Mutating a nanobody against a YwqK family antitoxin

The surface covered by the binder was a run of strands bearing aromatic, aliphatic and charged side chains, bordered by loops. It belonged to a YwqK family antitoxin from an unclassified Candidatus Margulisiibacteriota bacterium, and the binder was a 113-residue nanobody. All structures and binding outcomes here were computed, and none was measured.

Target sequence: MKQSTEEKIDGIHKEYHNNGALKSETTYKNGRVDGVTKEYDKDAQLIKEVPYKNAVKEGLCKYYFDNGNVRAEVAYQKNRQNGIGRMYNELGELKAEASWKNGKLDGVYKEYHTGGVIHFIDLYKNGIKVNHEVHNQNG

Starting nanobody: QVQLQESGGGLVQAGGSLRLSCAASGNTDSDGDMGWYRQAPGKEREFVAAINLFGITKYADSVKGRFTISRDNAKNTVYLQMNSLKPEDTAVYYCASSDLKYWGQGTQVTVSS

Numbering runs sequentially along each chain, without an antibody scheme. In the nanobody's CDR1, N27 met target D41 and D66, S30 hydrogen-bonded to target Y64 and R71, and D33 paired with target K95. In CDR2, N52, L53, F54 and I56 lay against target residues including Y63, M87, W100 and Y109, while K58 paired with target E111. Every mutation was in the nanobody, and each round was compared with the reference, the best design up to that point.

Round 1. F54Y+I56Y was far inferior by the score, and the complex could no longer be placed reliably. Binder F54 had nestled among target V74, G85, R86, M87, A98 and W100, with I56 against target Y109 and Y124. A hydroxyl in that largely nonpolar site or extra bulk at 56 may have been responsible.

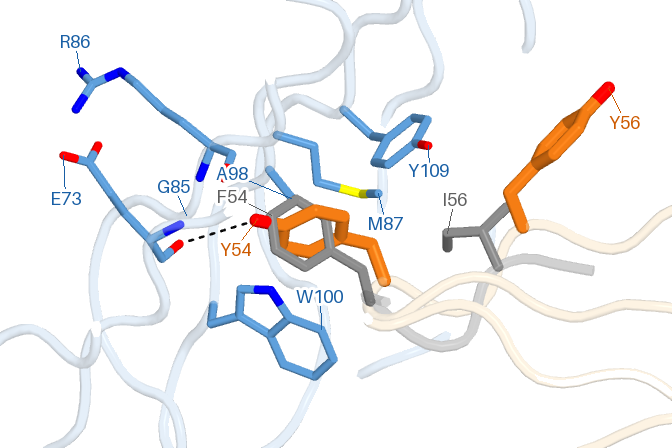
F54Y+I56Y near target M87, W100 and Y109, with old side chains in gray, new ones in orange and target residues in blue. Dashes in these pictures mark polar contacts in a single prediction; some don't hold up in repeat predictions, and the text doesn't count them.

Round 2. With S30R+G32F, predicted binding was stronger, and the pair entered the reference. Serine 30 had bonded to target Y64 and R71. Arginine formed a salt bridge with target D41, hydrogen-bonded to the backbone of L46, Y64 and F65, and lay against I47, F65 and D66. Binder D33 also gained a salt bridge to target R71. F32, like the glycine, only grazed R71, so the arginine seemed the likelier contributor, though it was not tested alone.

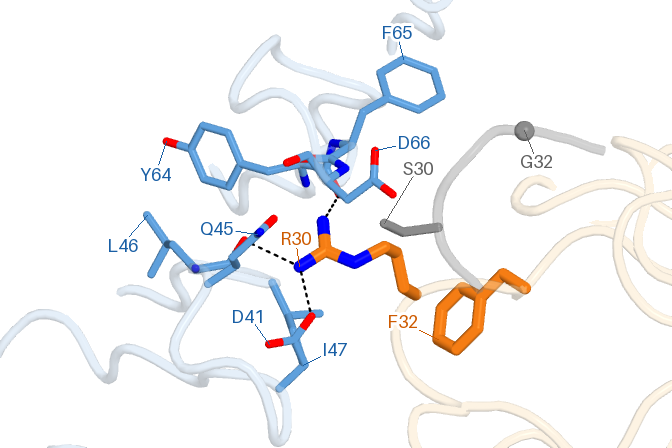
S30R+G32F beside target D41, L46, I47, Y64 and F65.

Round 3. L53I+S98R was less likely to bind, by the model. Leucine 53 had touched target Y63 and M87, whereas isoleucine, which branches closer to the backbone, kept only Y63. Position 98, in CDR3, made no lasting contact as either residue, which pointed tentatively to the lost packing at 53.

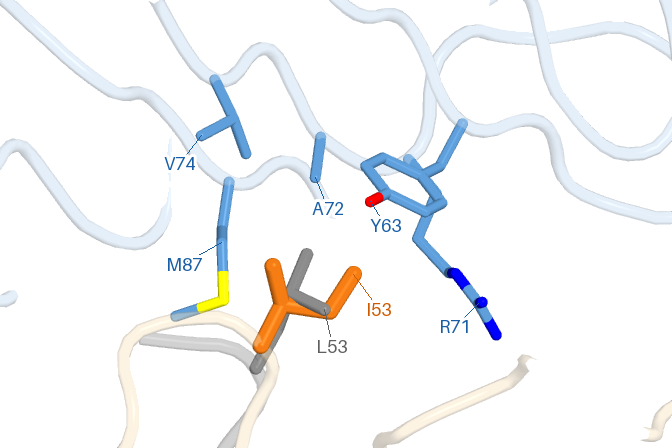
L53I with target Y63 and M87.

Round 4. N27D+S98I left predicted binding about the same, and the reference stood. Binder N27 had rested against target D41, while the aspartate merely brushed target K42. Position 98 again stayed out of contact. Neither site appeared to carry much of the interface.

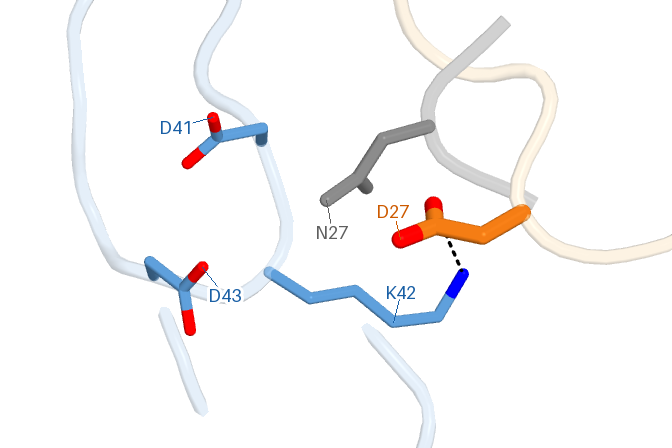
N27D near target D41, K42 and D43.

Round 5. R30K+F32L was about level by the score and was not adopted. Lysine 30 lacked the arginine's hydrogen bonds to the target backbone, but kept target D41 and I47 and added a salt bridge to D66. Leucine 32 skimmed target R71 as phenylalanine had. Either long, positive side chain seemed to suit the acidic site around position 30.

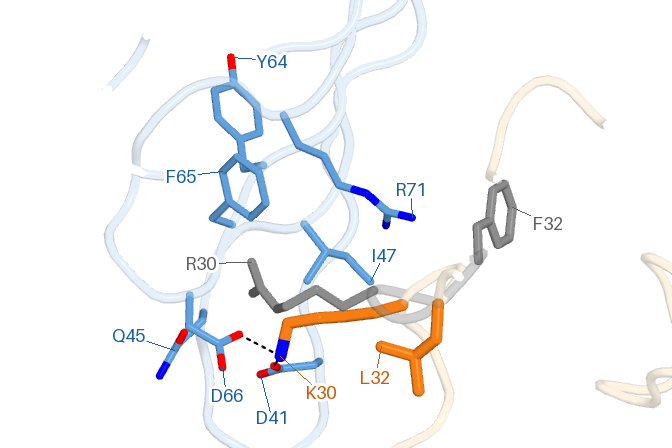
R30K+F32L with target D41, I47, D66 and R71.

Round 6. N27R+I56T was expected to be a weaker binder. Arginine 27 replaced a simple contact with target D41 by salt bridges to D41, D43 and D66. Threonine 56, however, only grazed target W100, L105 and Y109, where isoleucine had sat against Y109 and Y124. Binder L53 and F54 picked up target R71 and Y109, respectively. Exposed salt bridges often yield little, and these may not have repaid the lost packing at 56.

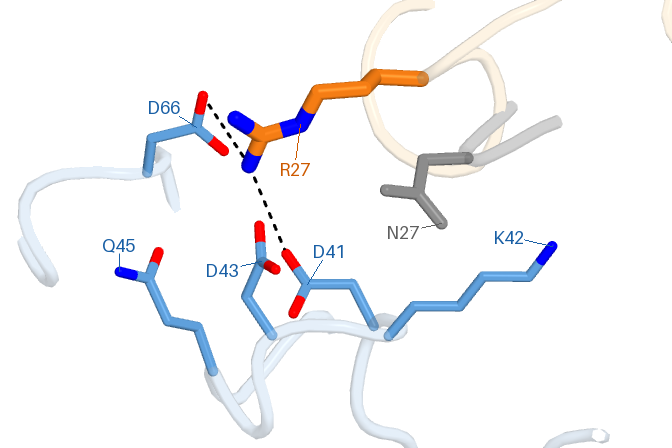
N27R beside target D41, D43 and D66.

Round 7. D31Q+L53F proved superior by the score and became the reference. Phenylalanine 53 kept the leucine's contacts with target Y63 and M87 and extended to R71 and A72, as a broad ring plausibly could on this patch. Glutamine 31 bonded through its backbone to target R71, which the aspartate had scarcely reached. Binder D29 gained contact with target D41 and both a salt bridge and a backbone hydrogen bond to K42, while binder N27 left D41 and I56 left target Y124. The two mutations shared the credit.

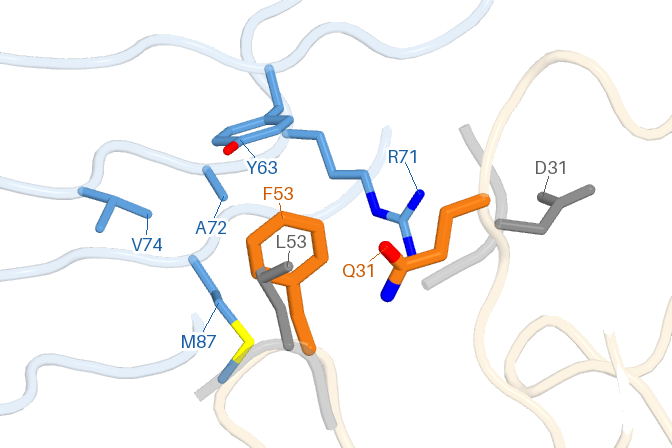
D31Q+L53F with target Y63, R71, A72 and M87.

Round 8. For F32L+F54R, predicted binding was much weaker, with no dependable binding position found. F32 had been marginal, and leucine there had been tolerated in round 5. Suspicion therefore fell on F54R, which replaced a ring lying among target G85, R86, M87, A98 and W100 with a positive charge, close to the target's own arginine.

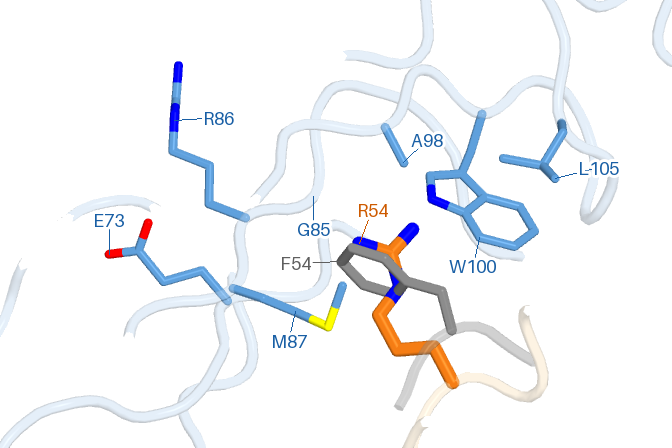
F54R laid onto the earlier design's pose, near target R86, M87, A98 and W100.

Round 9. R30N+F32D was inferior by the score. Asparagine 30 touched only target R71, giving up the arginine's network around target D41, and binder D29 lost target D41 and K42. Aspartate 32 turned a glancing contact with R71 into a salt bridge, while binder D33 reached target K95 and I56 regained target Y124. These gains apparently could not replace the CDR1 contacts with the target loop.

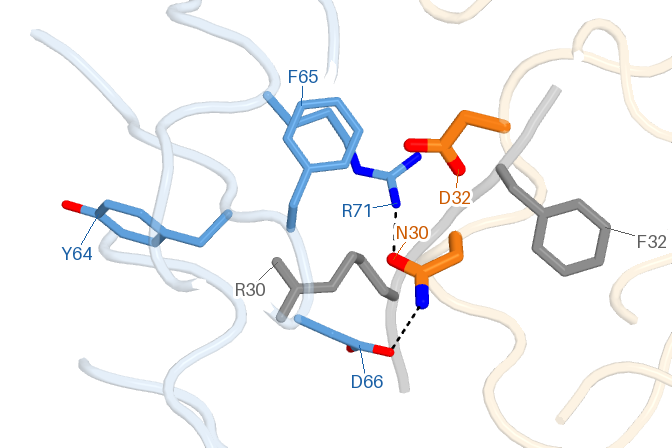
R30N+F32D near target Y64, D66 and R71, with the old binder laid onto the new pose.

Round 10. F53Y+D99N was far less likely to bind, by the model. Tyrosine 53 kept target M87 but lost Y63, R71 and A72. In CDR3, asparagine 99 exchanged the aspartate's unfavorable proximity to target E90 for a hydrogen bond. Binder D33 gained a salt bridge with target K95, and D29 lost its own with target K42.

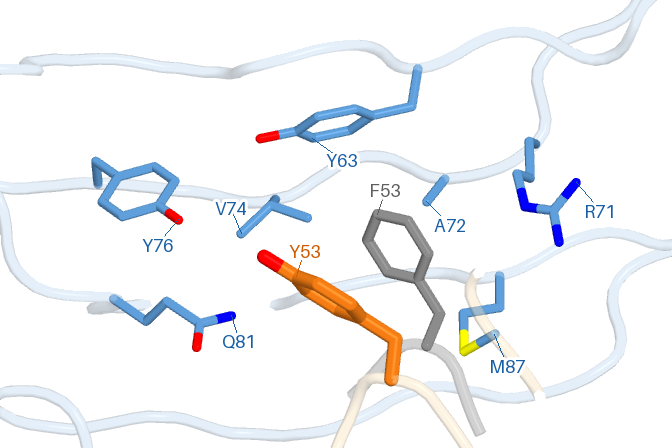
F53Y among target Y63, R71, A72 and M87.

Round 11. F53Y alone was also expected to be a much weaker binder, so it was sufficient for a loss like the previous one. Again the ring retained only target M87. Binder D29 left target D41 and K42 for the vicinity of E39 and K48, and R30 paired with target D66. The site probably could not accommodate the hydroxyl, and the disturbance seemed to spread to CDR1.

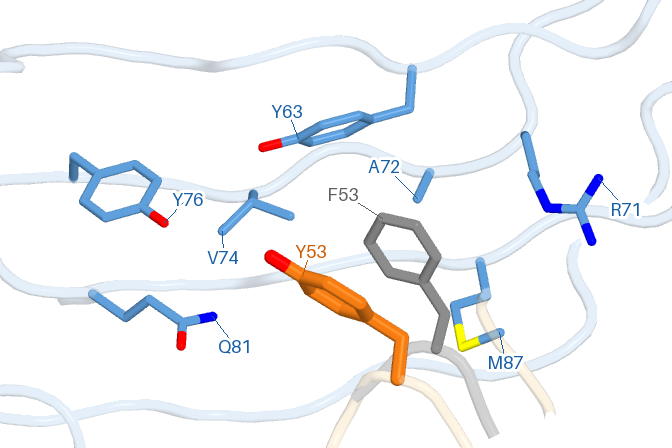
The single mutation F53Y with target Y63, V74 and M87.

Round 12. R30S+F53L, restoring two starting residues, made predicted binding weaker. Serine 30 only brushed target R71 in place of the arginine's network, and leucine 53 held only target Y63. The nanobody moved on the surface, bringing F32 against R71 and breaking the bonds from D29 to target K42. Both reversions shed contacts, and their effects could not be separated.

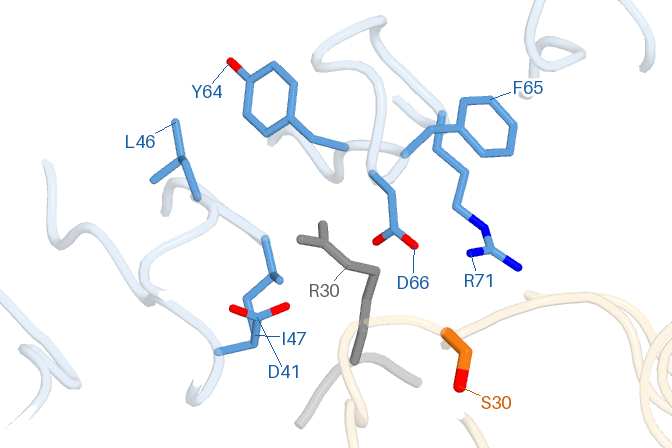
R30S near target D41, I47, Y64 and R71.

Round 13. D29R+F54G was far inferior by the score and yielded no trustworthy complex. Glycine removed the ring that had filled the site by target M87 and W100, and arginine reversed the charge that had paired with target K42. Either change could plausibly have done the damage.

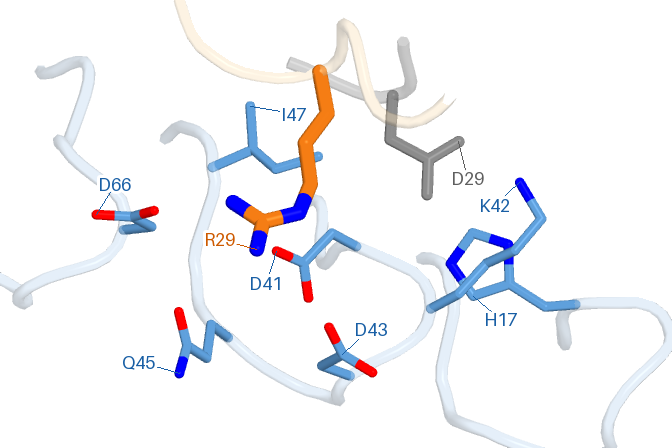
D29R laid onto the earlier design's pose, near target D41, K42 and D43.

Round 14. F32I was more likely to bind, by the model, and was carried into the reference. Phenylalanine had only grazed target R71, and isoleucine made no persistent contact at all, so the contacts did not explain the gain. An effect on the shape of CDR1 was one possibility.

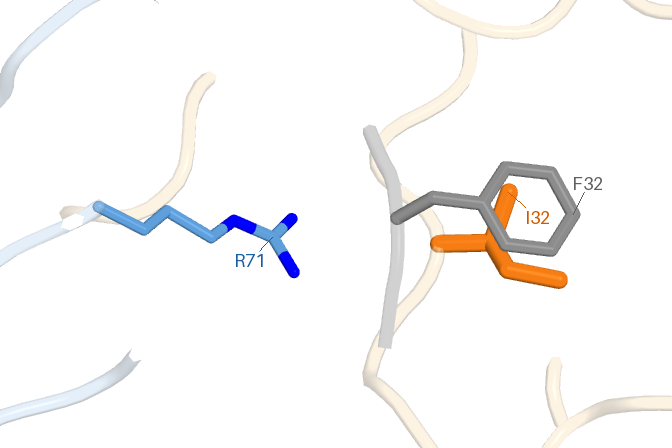
F32I beside target R71.

Round 15. Predicted binding was much weaker for R30I+N52V. Isoleucine 30 kept none of the arginine's contacts, and valine 52 lost the asparagine's packing against target M87 and hydrogen bond to target Y109. The nanobody repositioned, with D29 trading target D41 and K42 for K48. Neither nonpolar side chain could supply the polar bonds that had presumably held the two loops in place.

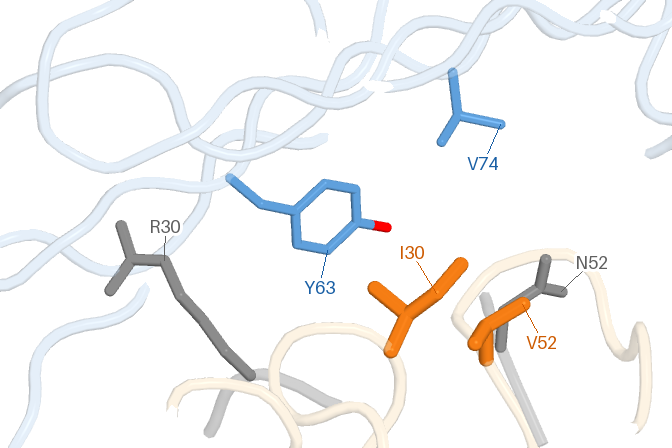
R30I+N52V near target Y63 and V74, with the old binder laid onto the new pose.

Round 16. D29Q+Q31W was expected to bind much more weakly. Glutamine 29 touched target D41 and I47 but lost both bonds to K42, while tryptophan 31 preserved the backbone hydrogen bond to target R71. Binder F53 lost R71, and I56 exchanged target L105 for Y124. The missing negative charge was a likely cause, though the tryptophan's bulk may have contributed.

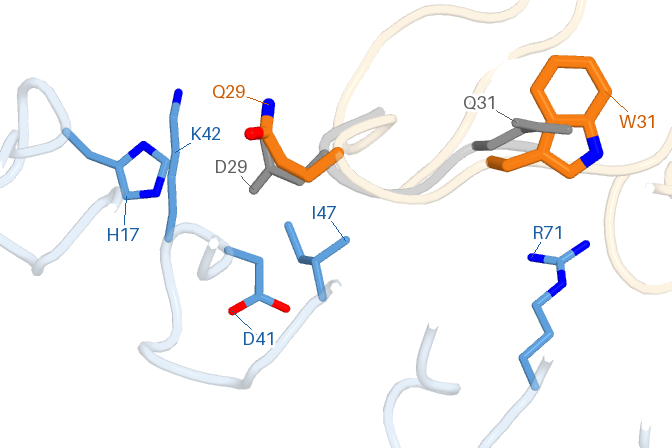
D29Q+Q31W with target D41, K42, I47 and R71.

Round 17. D29H+Q31I came out far inferior by the score. Histidine 29 left target D41 and K42 for I47, and isoleucine 31 lost the bond to target R71. Binder R30 and I32 now engaged R71 as D33 and F53 released it, and R30 gained a salt bridge to target D66 but lost its bond to L46. Removing the aspartate again coincided with a large loss, here amid a broad rearrangement of CDR1 contacts.

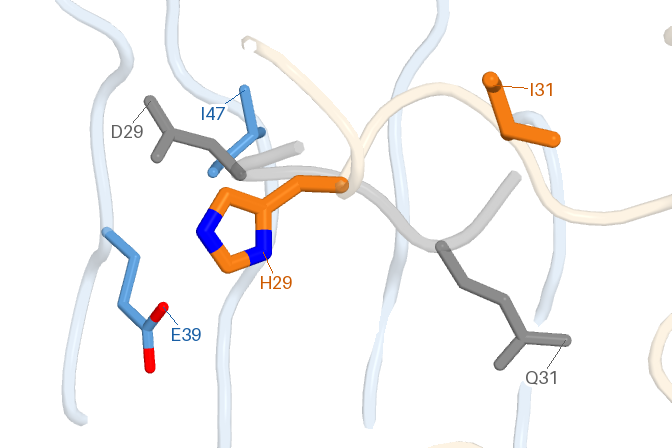
D29H+Q31I near target E39 and I47, with the old binder laid onto the new pose.

Round 18. By the model, N52G+F53L was far less likely to bind. Glycine 52 lost target M87 and Y109, leucine 53 kept only M87 of the ring's partners, and binder K58 came away from target F120. Shrinking two neighboring side chains probably left CDR2 poorly seated.

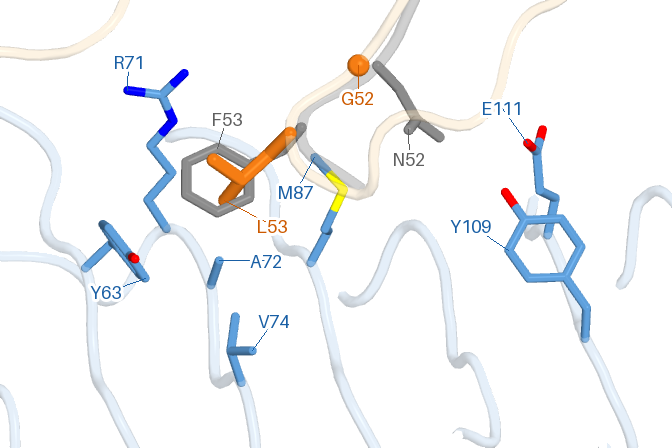
N52G+F53L with target Y63, R71, M87 and Y109.

The best design was the reference from round 14, which differed from the start by S30R+D31Q+G32I+L53F. It was expected to be a much stronger binder than the starting nanobody, and its interface was modelled with confidence.

Final nanobody: QVQLQESGGGLVQAGGSLRLSCAASGNTDRQIDMGWYRQAPGKEREFVAAINFFGITKYADSVKGRFTISRDNAKNTVYLQMNSLKPEDTAVYYCASSDLKYWGQGTQVTVSS

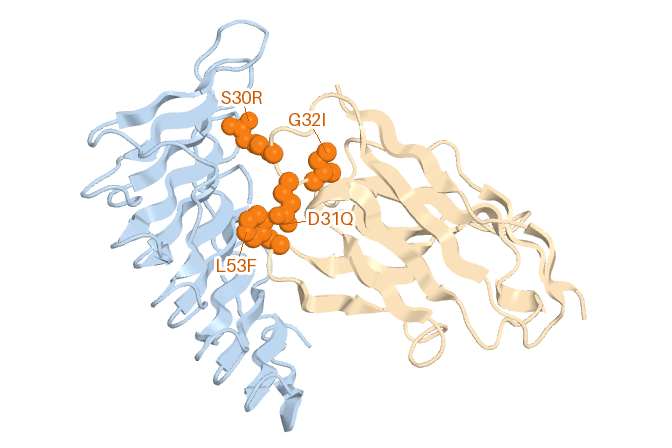
The whole final complex, with the target in pale blue, the binder in pale orange and side chains that differ from the start as orange spheres.

The predictions favored a nonpolar CDR2 core. Its main elements were phenylalanine at 53 against target Y63, R71, A72 and M87, and phenylalanine at 54 among target G85, R86, M87, A98 and W100. These were flanked by asparagine at 52, bonded to target Y109, and isoleucine at 56, against target L105 and Y109. Binder K58 paired with target E111 but was never varied.

In CDR1, they favored complementary charges: aspartate at 29 for target K42, and arginine at 30, with lysine a plausible substitute, for target D41 and its surroundings. Binder Q31, through its backbone, and D33 held target R71. Isoleucine was preferred to phenylalanine at 32 despite making no lasting contact, while positions 27 and 98 showed no clear benefit from change.

The clearest thing to avoid was tyrosine at 53. Replacing binder F54 or D29, losing the positive charge at 30, and putting smaller side chains at 53 or nonpolar ones at 52 also accompanied weaker predicted binding, though always alongside a second mutation. New salt bridges did not make up for lost core contacts in these models.